The target is a KTSC domain-containing protein from Rhizobiaceae.

Target sequence: MHRIAVSSRLIAEIAYDPDRQHLDVTFQDGVVRELAQVPTKTVSGLLTATSPGSYYMTYIRKVFPRRDGTAASQSARTA

Starting nanobody, numbered sequentially along the chain: QVQLVESGGGLAQAGGSLRLSCAASGRTVSDYNVAWFRQPPGKEREFVAAGIPDFDFTYYADSVKGRFTISRDNAKNTVYLQMNSLKPEDTAVYYCAAGRRAQLRNEAEYDYWGQGTQVTVSS

Modelled complex:
């Protein structure tokens, strides 16, 4: 899993596992979004975009499924 | 602090090859994003190549893609730029840089810079 800080008013850092295509996005407010089925090409675009925040809003947000486990009974967590 | 020193520049013929080295001291660069930038004569400095820690992800300017390869040897605390199929347009001062943030092509994301090494490619 590769971790990198991001210069953005929205995103603080990402962590990516290319073998599983798992992308975790940590936002500046501390919320973490755990996404699945994210291609390596998309992560490359995010890391080289002129605005990583805008890239996320356009190409990532609401595009890929969340992989947050519903430990069915638990957790009122995670936006 | 990280100090970066480039070497390996010089004269090359079109179609030739050069390998630039960037020796780091003060701290290991194994946890840093590393990049090469270049400044052609009379032009602004421009992005060439970058790698994140572990170098699973490398990125290249379109103008050098397929011809240049960034790599690192963490044991030697050194970053390399292998330049093949050189063109006169590759003539520039080449700078090594290290930082911890994306956007990887933006100079502002890199906190440490070398002094530069001149590469000149003649036709």
């Amino acid at each position: 899993m590769h971790r990198i800080a991001v210069s953005s008013r929205l995103i603080a850092e990402i962590a990516y596992d290319p073998d599983r295509q798992h992308l975790d996005v940590t936002f500046q407010d501390g919320v973490v979004r755990e996404l699945a089925q994210v291609p390596t090409k998309t992560v490359s675009g995010l890391l080289t975009a002129t605005s990583p925040g805008s890239y996320y809003m356009t190409y990532i947000r609401k595009v890929f499924p969340r992989r947050d486990g519903t430990a069915a009974s638990q957790s009122a967590r995670t936006a | 602090q990280v100090q970066l020193v480039e070497s390996g520049g010089g004269l090359a013929q079109a179609g030739g090859s050069l390998r630039l080295s960037c020796a780091a001291s003060g701290r290991t660069v194994s946890d840093y994003n590393v990049a090469w930038f270049r400044q052609p004569p009379g032009k602004e400095r421009e992005f060439v190549a970058a790698g994140i820690p572990d170098f699973d992800f490398t990125y290249y300017a379109d103008s050098v893609k397929g011809r240049f390869t960034i790599s690192r040897d963490n044991a030697k605390n050194t970053v390399y730029l292998q330049m093949n199929s050189l063109k006169p347009e590759d003539t520039a001062v080449y700078y090594c840089a290290a930082g911890r943030r994306a956007q990887l092509r933006n100079e502002a994301e890199y906190d440490y810079w070398g002094q530069g090494t001149q590469v000149t490619v003649s036709s």

None of these binders was made or tested, and all structures and binding effects are predictions.

The first candidate changes the binder's Arg101 to Asp, in CDR3, where the arginine only grazes the target's Ala5 and Ser7. The result is a large predicted loss, and the model cannot place the nanobody reliably. Such light contact does not explain this, though the charge reversal may matter.

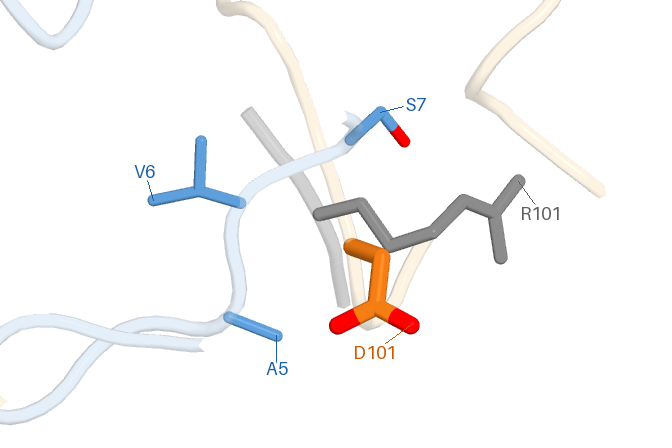
Arg101 to Asp, overlaid on the earlier pose, with the old side chain gray, the new one orange and the target's Ala5, Val6 and Ser7 blue. Only one of the repeated predictions is pictured each time, with dashes for its possible hydrogen bonds; the description keeps to bonds found in a majority of the models.

Next come two CDR2 substitutions, Ile52 to Leu and Phe57 to Asn. Ile52 brushes the target's Ile4, while Phe57 rests against its Tyr16, Pro18 and Thr40. By the model, this candidate is far less likely to bind. No clear binding mode emerges. Losing the aromatic ring is a plausible cause, but the two changes are not separated.

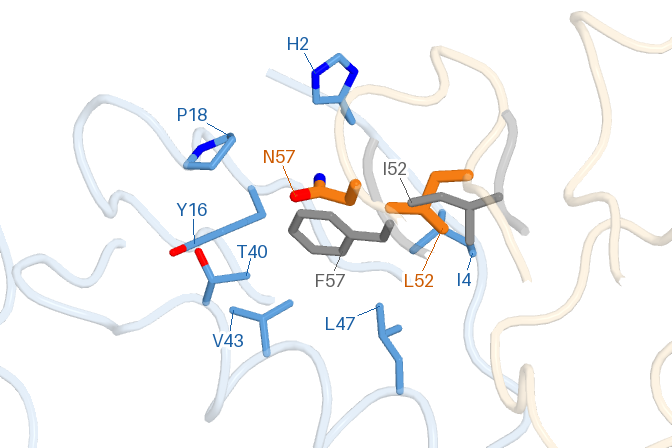
Ile52 to Leu and Phe57 to Asn, near the target's Ile4, Tyr16, Pro18 and Thr40.

Asn33 to Arg, in CDR1, is paired with Asp54 to Leu, in CDR2. The asparagine just reaches the target's Ile4, and the aspartate lies against its His2. The pair is predicted to be very harmful. The resulting complex is too uncertain to show which larger side chain is responsible.

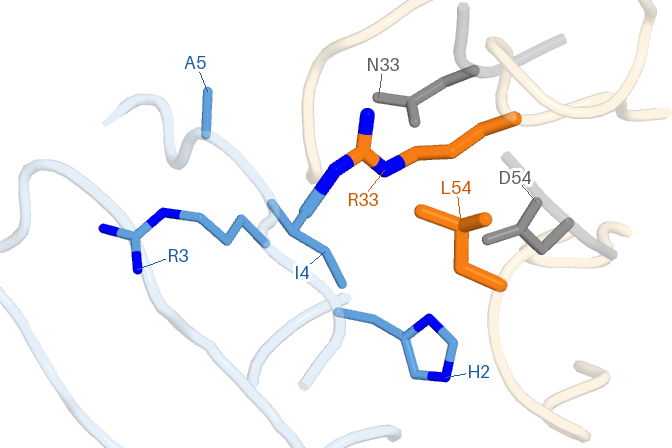
Asn33 to Arg and Asp54 to Leu, beside the target's His2 through Ala5.

Another candidate combines Ala102 to Leu with Leu104 to Ile. The backbone of Ala102 hydrogen-bonds to the target's Ala5 and Ser7, that of Leu104 bonds to its Leu47, and both residues nestle against Leu47. The modelled interaction gets much weaker, with no dependable pose. Extra bulk or altered branching may keep the two backbones from meeting.

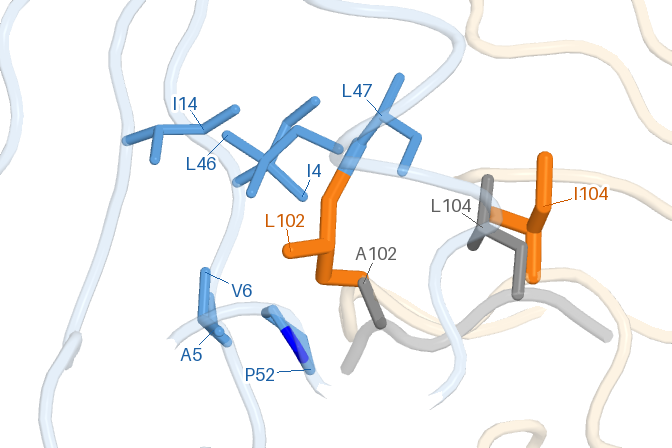
Ala102 to Leu and Leu104 to Ile, among the target's Ile4, Ala5, Val6 and Leu47.

Ile52 to Phe comes with Glu109 to Asn. Ile52 lightly contacts the target's Ile4, and Glu109, in CDR3, hydrogen-bonds to its Ser7. A large predicted loss follows, so the starting sequence remains the working design. The ring may be too bulky or the asparagine too short, but there is no trustworthy structure to tell.

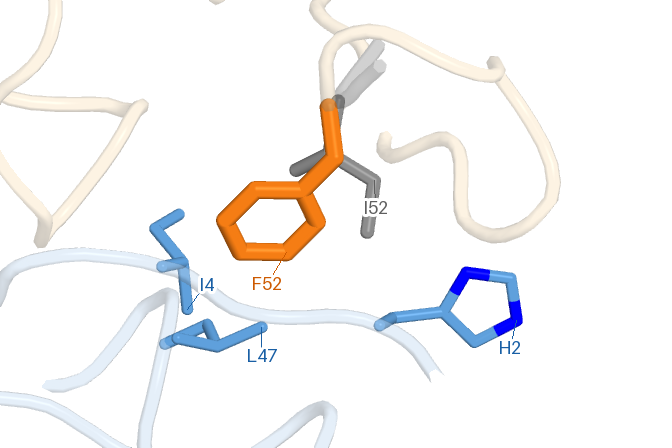
Ile52 to Phe, overlaid on the earlier pose near the target's His2, Ile4 and Leu47.

Asp54 to Val alters just the binder residue lying against the target's His2. This brings a predicted gain, and Val54 enters the working design. Valine keeps the His2 contact, perhaps without the cost of shielding a charge from water. Elsewhere, the binder's Phe55 reaches the target's Val43, Phe57 replaces Tyr59 against the target's Ser44, and Arg105 gains a hydrogen bond to the target's Thr50.

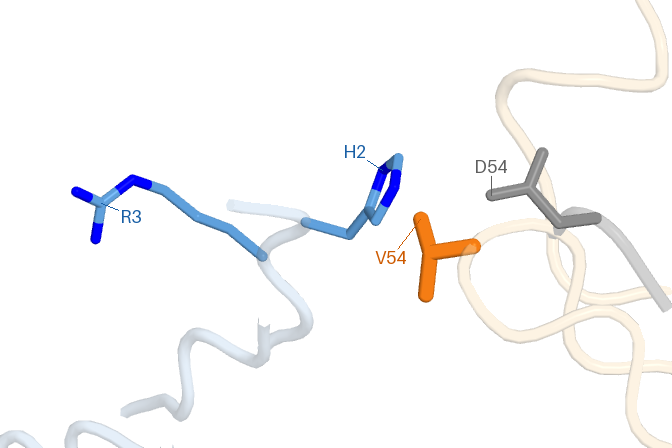
Asp54 to Val by the target's His2 and Arg3, with the old binder overlaid on the new pose.

One position along, Phe55 to Asn replaces a ring that touches the target's Tyr16, Val43 and Leu47. The modelled interaction gets weaker. Asn55 makes no lasting contact, and although the binder's Phe57 now reaches the target's Tyr16, that apparently does not compensate. A small polar side chain seems a poor cover for this hydrophobic patch.

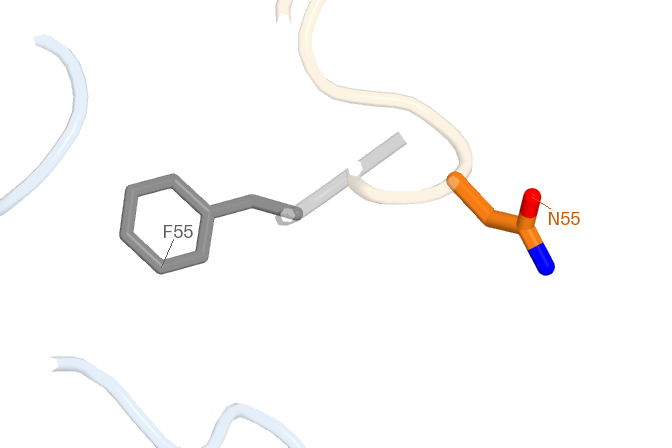
Phe55 to Asn, with the old binder overlaid on the new pose and no target residue near enough to draw.

Ala102 to Leu returns, now with Gln103 to Phe. Ala102 pairs with the target's backbone at Ala5 and Ser7, while Gln103 hydrogen-bonds to it at Thr48 and Ala49. The model finds this candidate much less likely to bind and settles on no convincing pose. Phenylalanine cannot make glutamine's side-chain hydrogen bonds, and both candidates with Leu102 fare poorly, suggesting crowding without proving it.

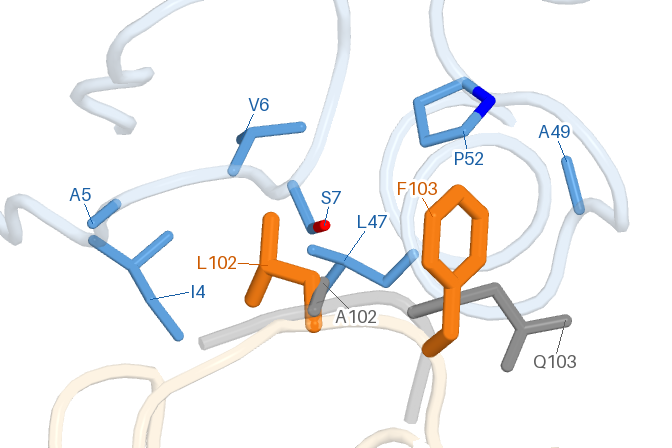
Ala102 to Leu and Gln103 to Phe, with the target's Ala5, Ser7, Leu47 and Ala49.

The next pair is Asn33 to Phe and Val54 to Asn. Asn33 skims the target's Ile4, and Val54 leans on its His2. Together they are predicted to be harmful. Phe33 does settle against Ile4, and Asn54 adds a hydrogen bond to His2, but the binder's Phe55 loses the target's Tyr16 and Val43. The new contacts may be worth less than the hydrophobic ones given up.

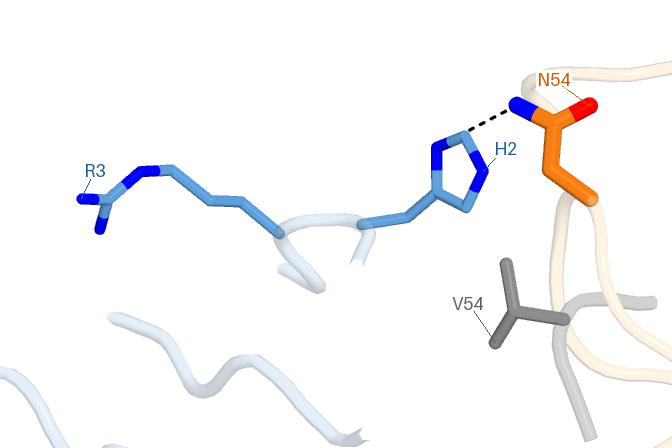
Val54 to Asn, next to the target's His2 and Arg3.

Phe57 to Trp is combined with Arg105 to Lys. In the working design, Phe57 touches the target's Thr40 and Ser44, and Arg105 hydrogen-bonds to its Thr50 and the backbone of its Thr48. The modelled interaction gets stronger, and both substitutions are kept. Trp57 spans the target's Tyr16, Thr40, Val43 and Leu47, and the binder's Tyr59 gains a hydrogen bond to Ser44. Lys105 rests on Thr48 without arginine's bonds. The broader ring is the likelier contributor, though neither change is tried alone.

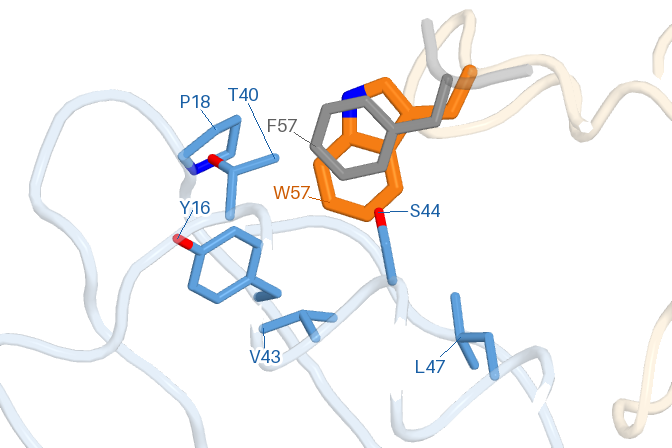
Phe57 to Trp, with the target's Tyr16, Thr40, Val43 and Leu47.

Phe55 to Lys and Leu104 to Met follow. Phe55 now sits against the target's His2 and Tyr16, while Leu104 touches its Leu47 and shares a backbone hydrogen bond with it. The predicted loss is large, and the nanobody's placement becomes uncertain. Either a charge in place of the ring or a more flexible side chain at 104 could disturb the hydrophobic fit.

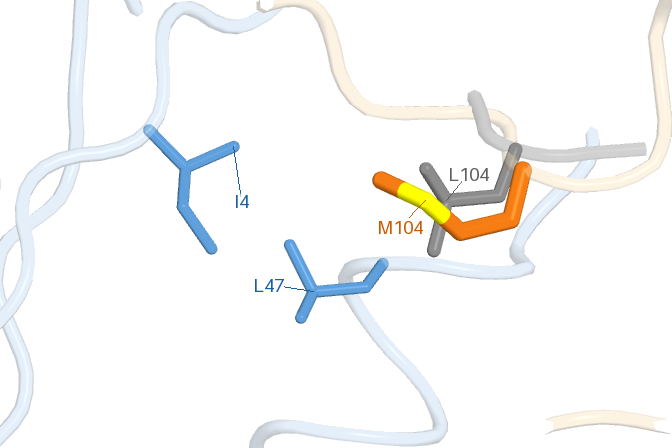
Leu104 to Met, near the target's Ile4 and Leu47.

Leu104 to Met is then tried with Lys105 to Ser, changing the binder residues that lie on the target's Leu47 and Thr48. This is predicted to be very harmful, again leaving no reliable complex. Methionine is common to this candidate and the previous one, which hints that leucine's shape matters, but its partners could also explain the losses.

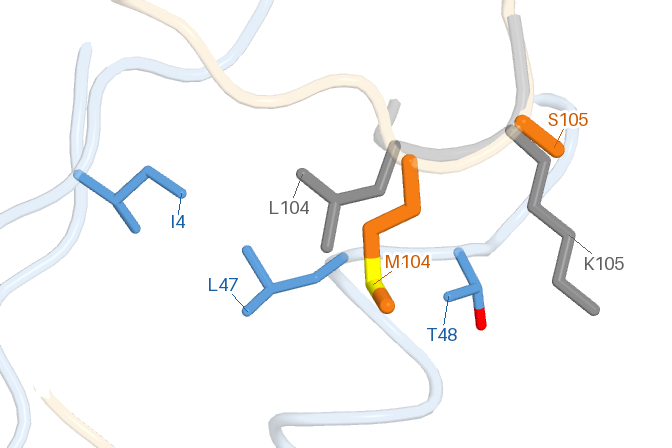
Leu104 to Met and Lys105 to Ser, overlaid on the earlier pose by the target's Ile4, Leu47 and Thr48.

Phe55 to Glu accompanies Arg101 to Tyr. Phe55 contacts the target's His2 and Tyr16, whereas Arg101 hardly meets its Ala5 and Ser7. Binding becomes far less likely, by the model. Tyr101 lies along the target's Ala5, Val6 and Ser7, but Glu55 finds no stable partner. As with Asn55, losing the ring probably costs hydrophobic contact, although losing the arginine may hurt too.

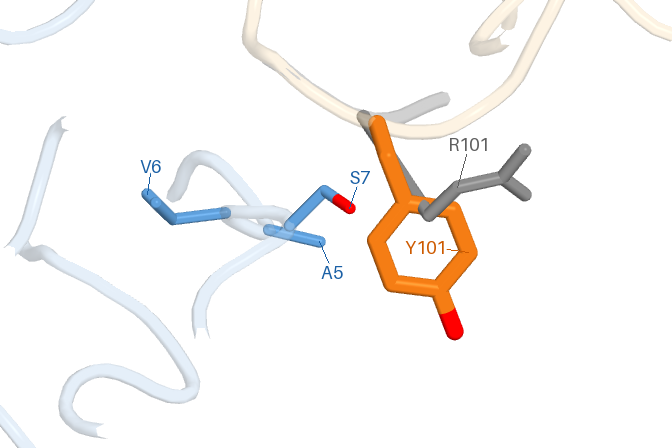
Arg101 to Tyr, alongside the target's Ala5, Val6 and Ser7.

Another candidate makes Trp57 to Glu and Gln103 to Arg. Trp57 covers the target's Tyr16, Thr40, Val43 and Leu47, and Gln103 bonds to its backbone at Thr48 and Ala49. The modelled interaction gets much weaker. Glu57 retains only Thr40. Arg103 reaches the target's Pro52 and Leu47 backbone, while the binder's Ala102 loses its backbone pairing with Ser7. Uncovering the hydrophobic patch and shifting CDR3 may both contribute.

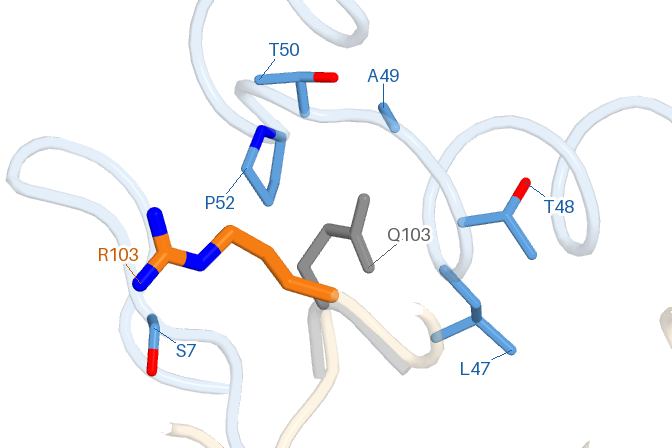
Gln103 to Arg, among the target's Ser7, Leu47, Thr48, Ala49 and Pro52.

Phe55 to Lys appears again, with Ala102 to Ile. Phe55 touches the target's His2 and Tyr16, and Ala102 pairs with its backbone at Ala5 and Ser7. The outcome is a large predicted loss. Lys55 holds no consistent contact. Ile102 meets the target's Val6, Leu46, Leu47 and Pro52, but keeps only the Ala5 backbone bond. The added bulk may come at the expense of backbone pairing, on top of the missing ring at 55.

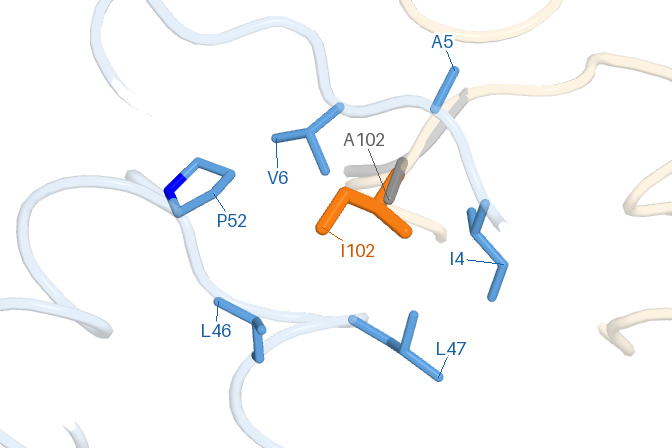
Ala102 to Ile, with the target's Ala5, Val6, Leu46, Leu47 and Pro52.

Ile52 to Leu is now paired with Glu109 to Val. Ile52 grazes the target's Ile4 and Leu47, and Glu109 hydrogen-bonds to its Ser7. The pair is predicted to be helpful and joins the working design. Leu52 and Val54 both settle against the target's Ile4, and Val109 touches Ser7. The binder's Gln103 now bonds to Ser7, releasing the target's Thr48 and Ala49. A closer fit around Ile4 may help while Ser7 keeps a polar partner, but the credit cannot be divided. The result also suggests that Asn57 was the trouble in the earlier Leu52 candidate.

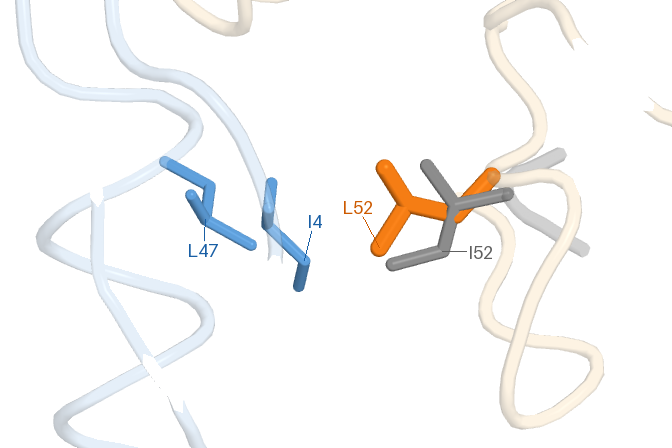
Ile52 to Leu, near the target's Ile4 and Leu47.

Trp57 to Met replaces the ring spread over the target's Tyr16, Thr40, Val43 and Leu47. By the model, this candidate is less likely to bind, so tryptophan stays. Met57 touches only Thr40, and the binder's Arg101 loses a hydrogen bond to the target's Ser7. Methionine is hydrophobic too, so the position seems to need a broad, flat surface as well.

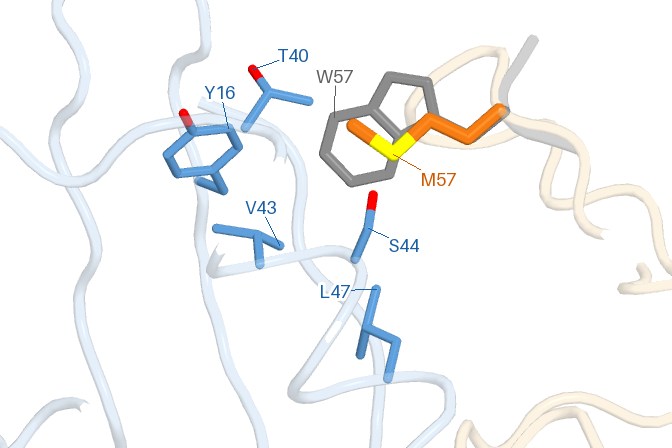
Trp57 to Met, with the target's Tyr16, Thr40, Val43 and Leu47.

The best design overall carries Ile52 to Leu, Asp54 to Val, Phe57 to Trp, Arg105 to Lys and Glu109 to Val. It shows a large predicted gain over the start, with a confidently modelled interface.

Final sequence: QVQLVESGGGLAQAGGSLRLSCAASGRTVSDYNVAWFRQPPGKEREFVAAGLPVFDWTYYADSVKGRFTISRDNAKNTVYLQMNSLKPEDTAVYYCAAGRRAQLKNEAVYDYWGQGTQVTVSS

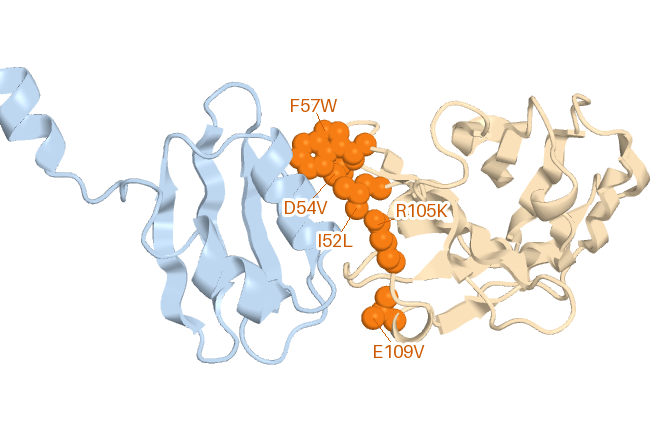
The final complex, with the target pale blue, the binder pale orange and the substituted side chains as orange spheres.

Against this target, the predictions favor a hydrophobic CDR2. Aromatic rings at binder positions 55 and 57 cover the target's Tyr16 and the helix face bearing Thr40, Val43 and Leu47, with phenylalanine at 55 and tryptophan at 57 faring best. Modest aliphatic side chains at 52 and 54 suit the target's His2 and Ile4, and the binder's unchanged Tyr59 supplies a hydrogen bond to the target's Ser44. The evidence is clearest at 54, 55 and 57, each of which was changed alone.

In CDR3, the predictions favor preserving the backbone hydrogen bonds: a small alanine at 102 against the target's Ala5 and Ser7, and leucine at 104 against its Leu47. Arg101 and Gln103 give Ser7 polar partners, while lysine at 105 and valine at 109 are accommodated. The model disfavors polar or charged replacements for the CDR2 rings and aspartate at 101. Less certainly, since these changes only came in pairs, it also disfavors bulk at 33 or 102 and replacing Gln103 or Leu104.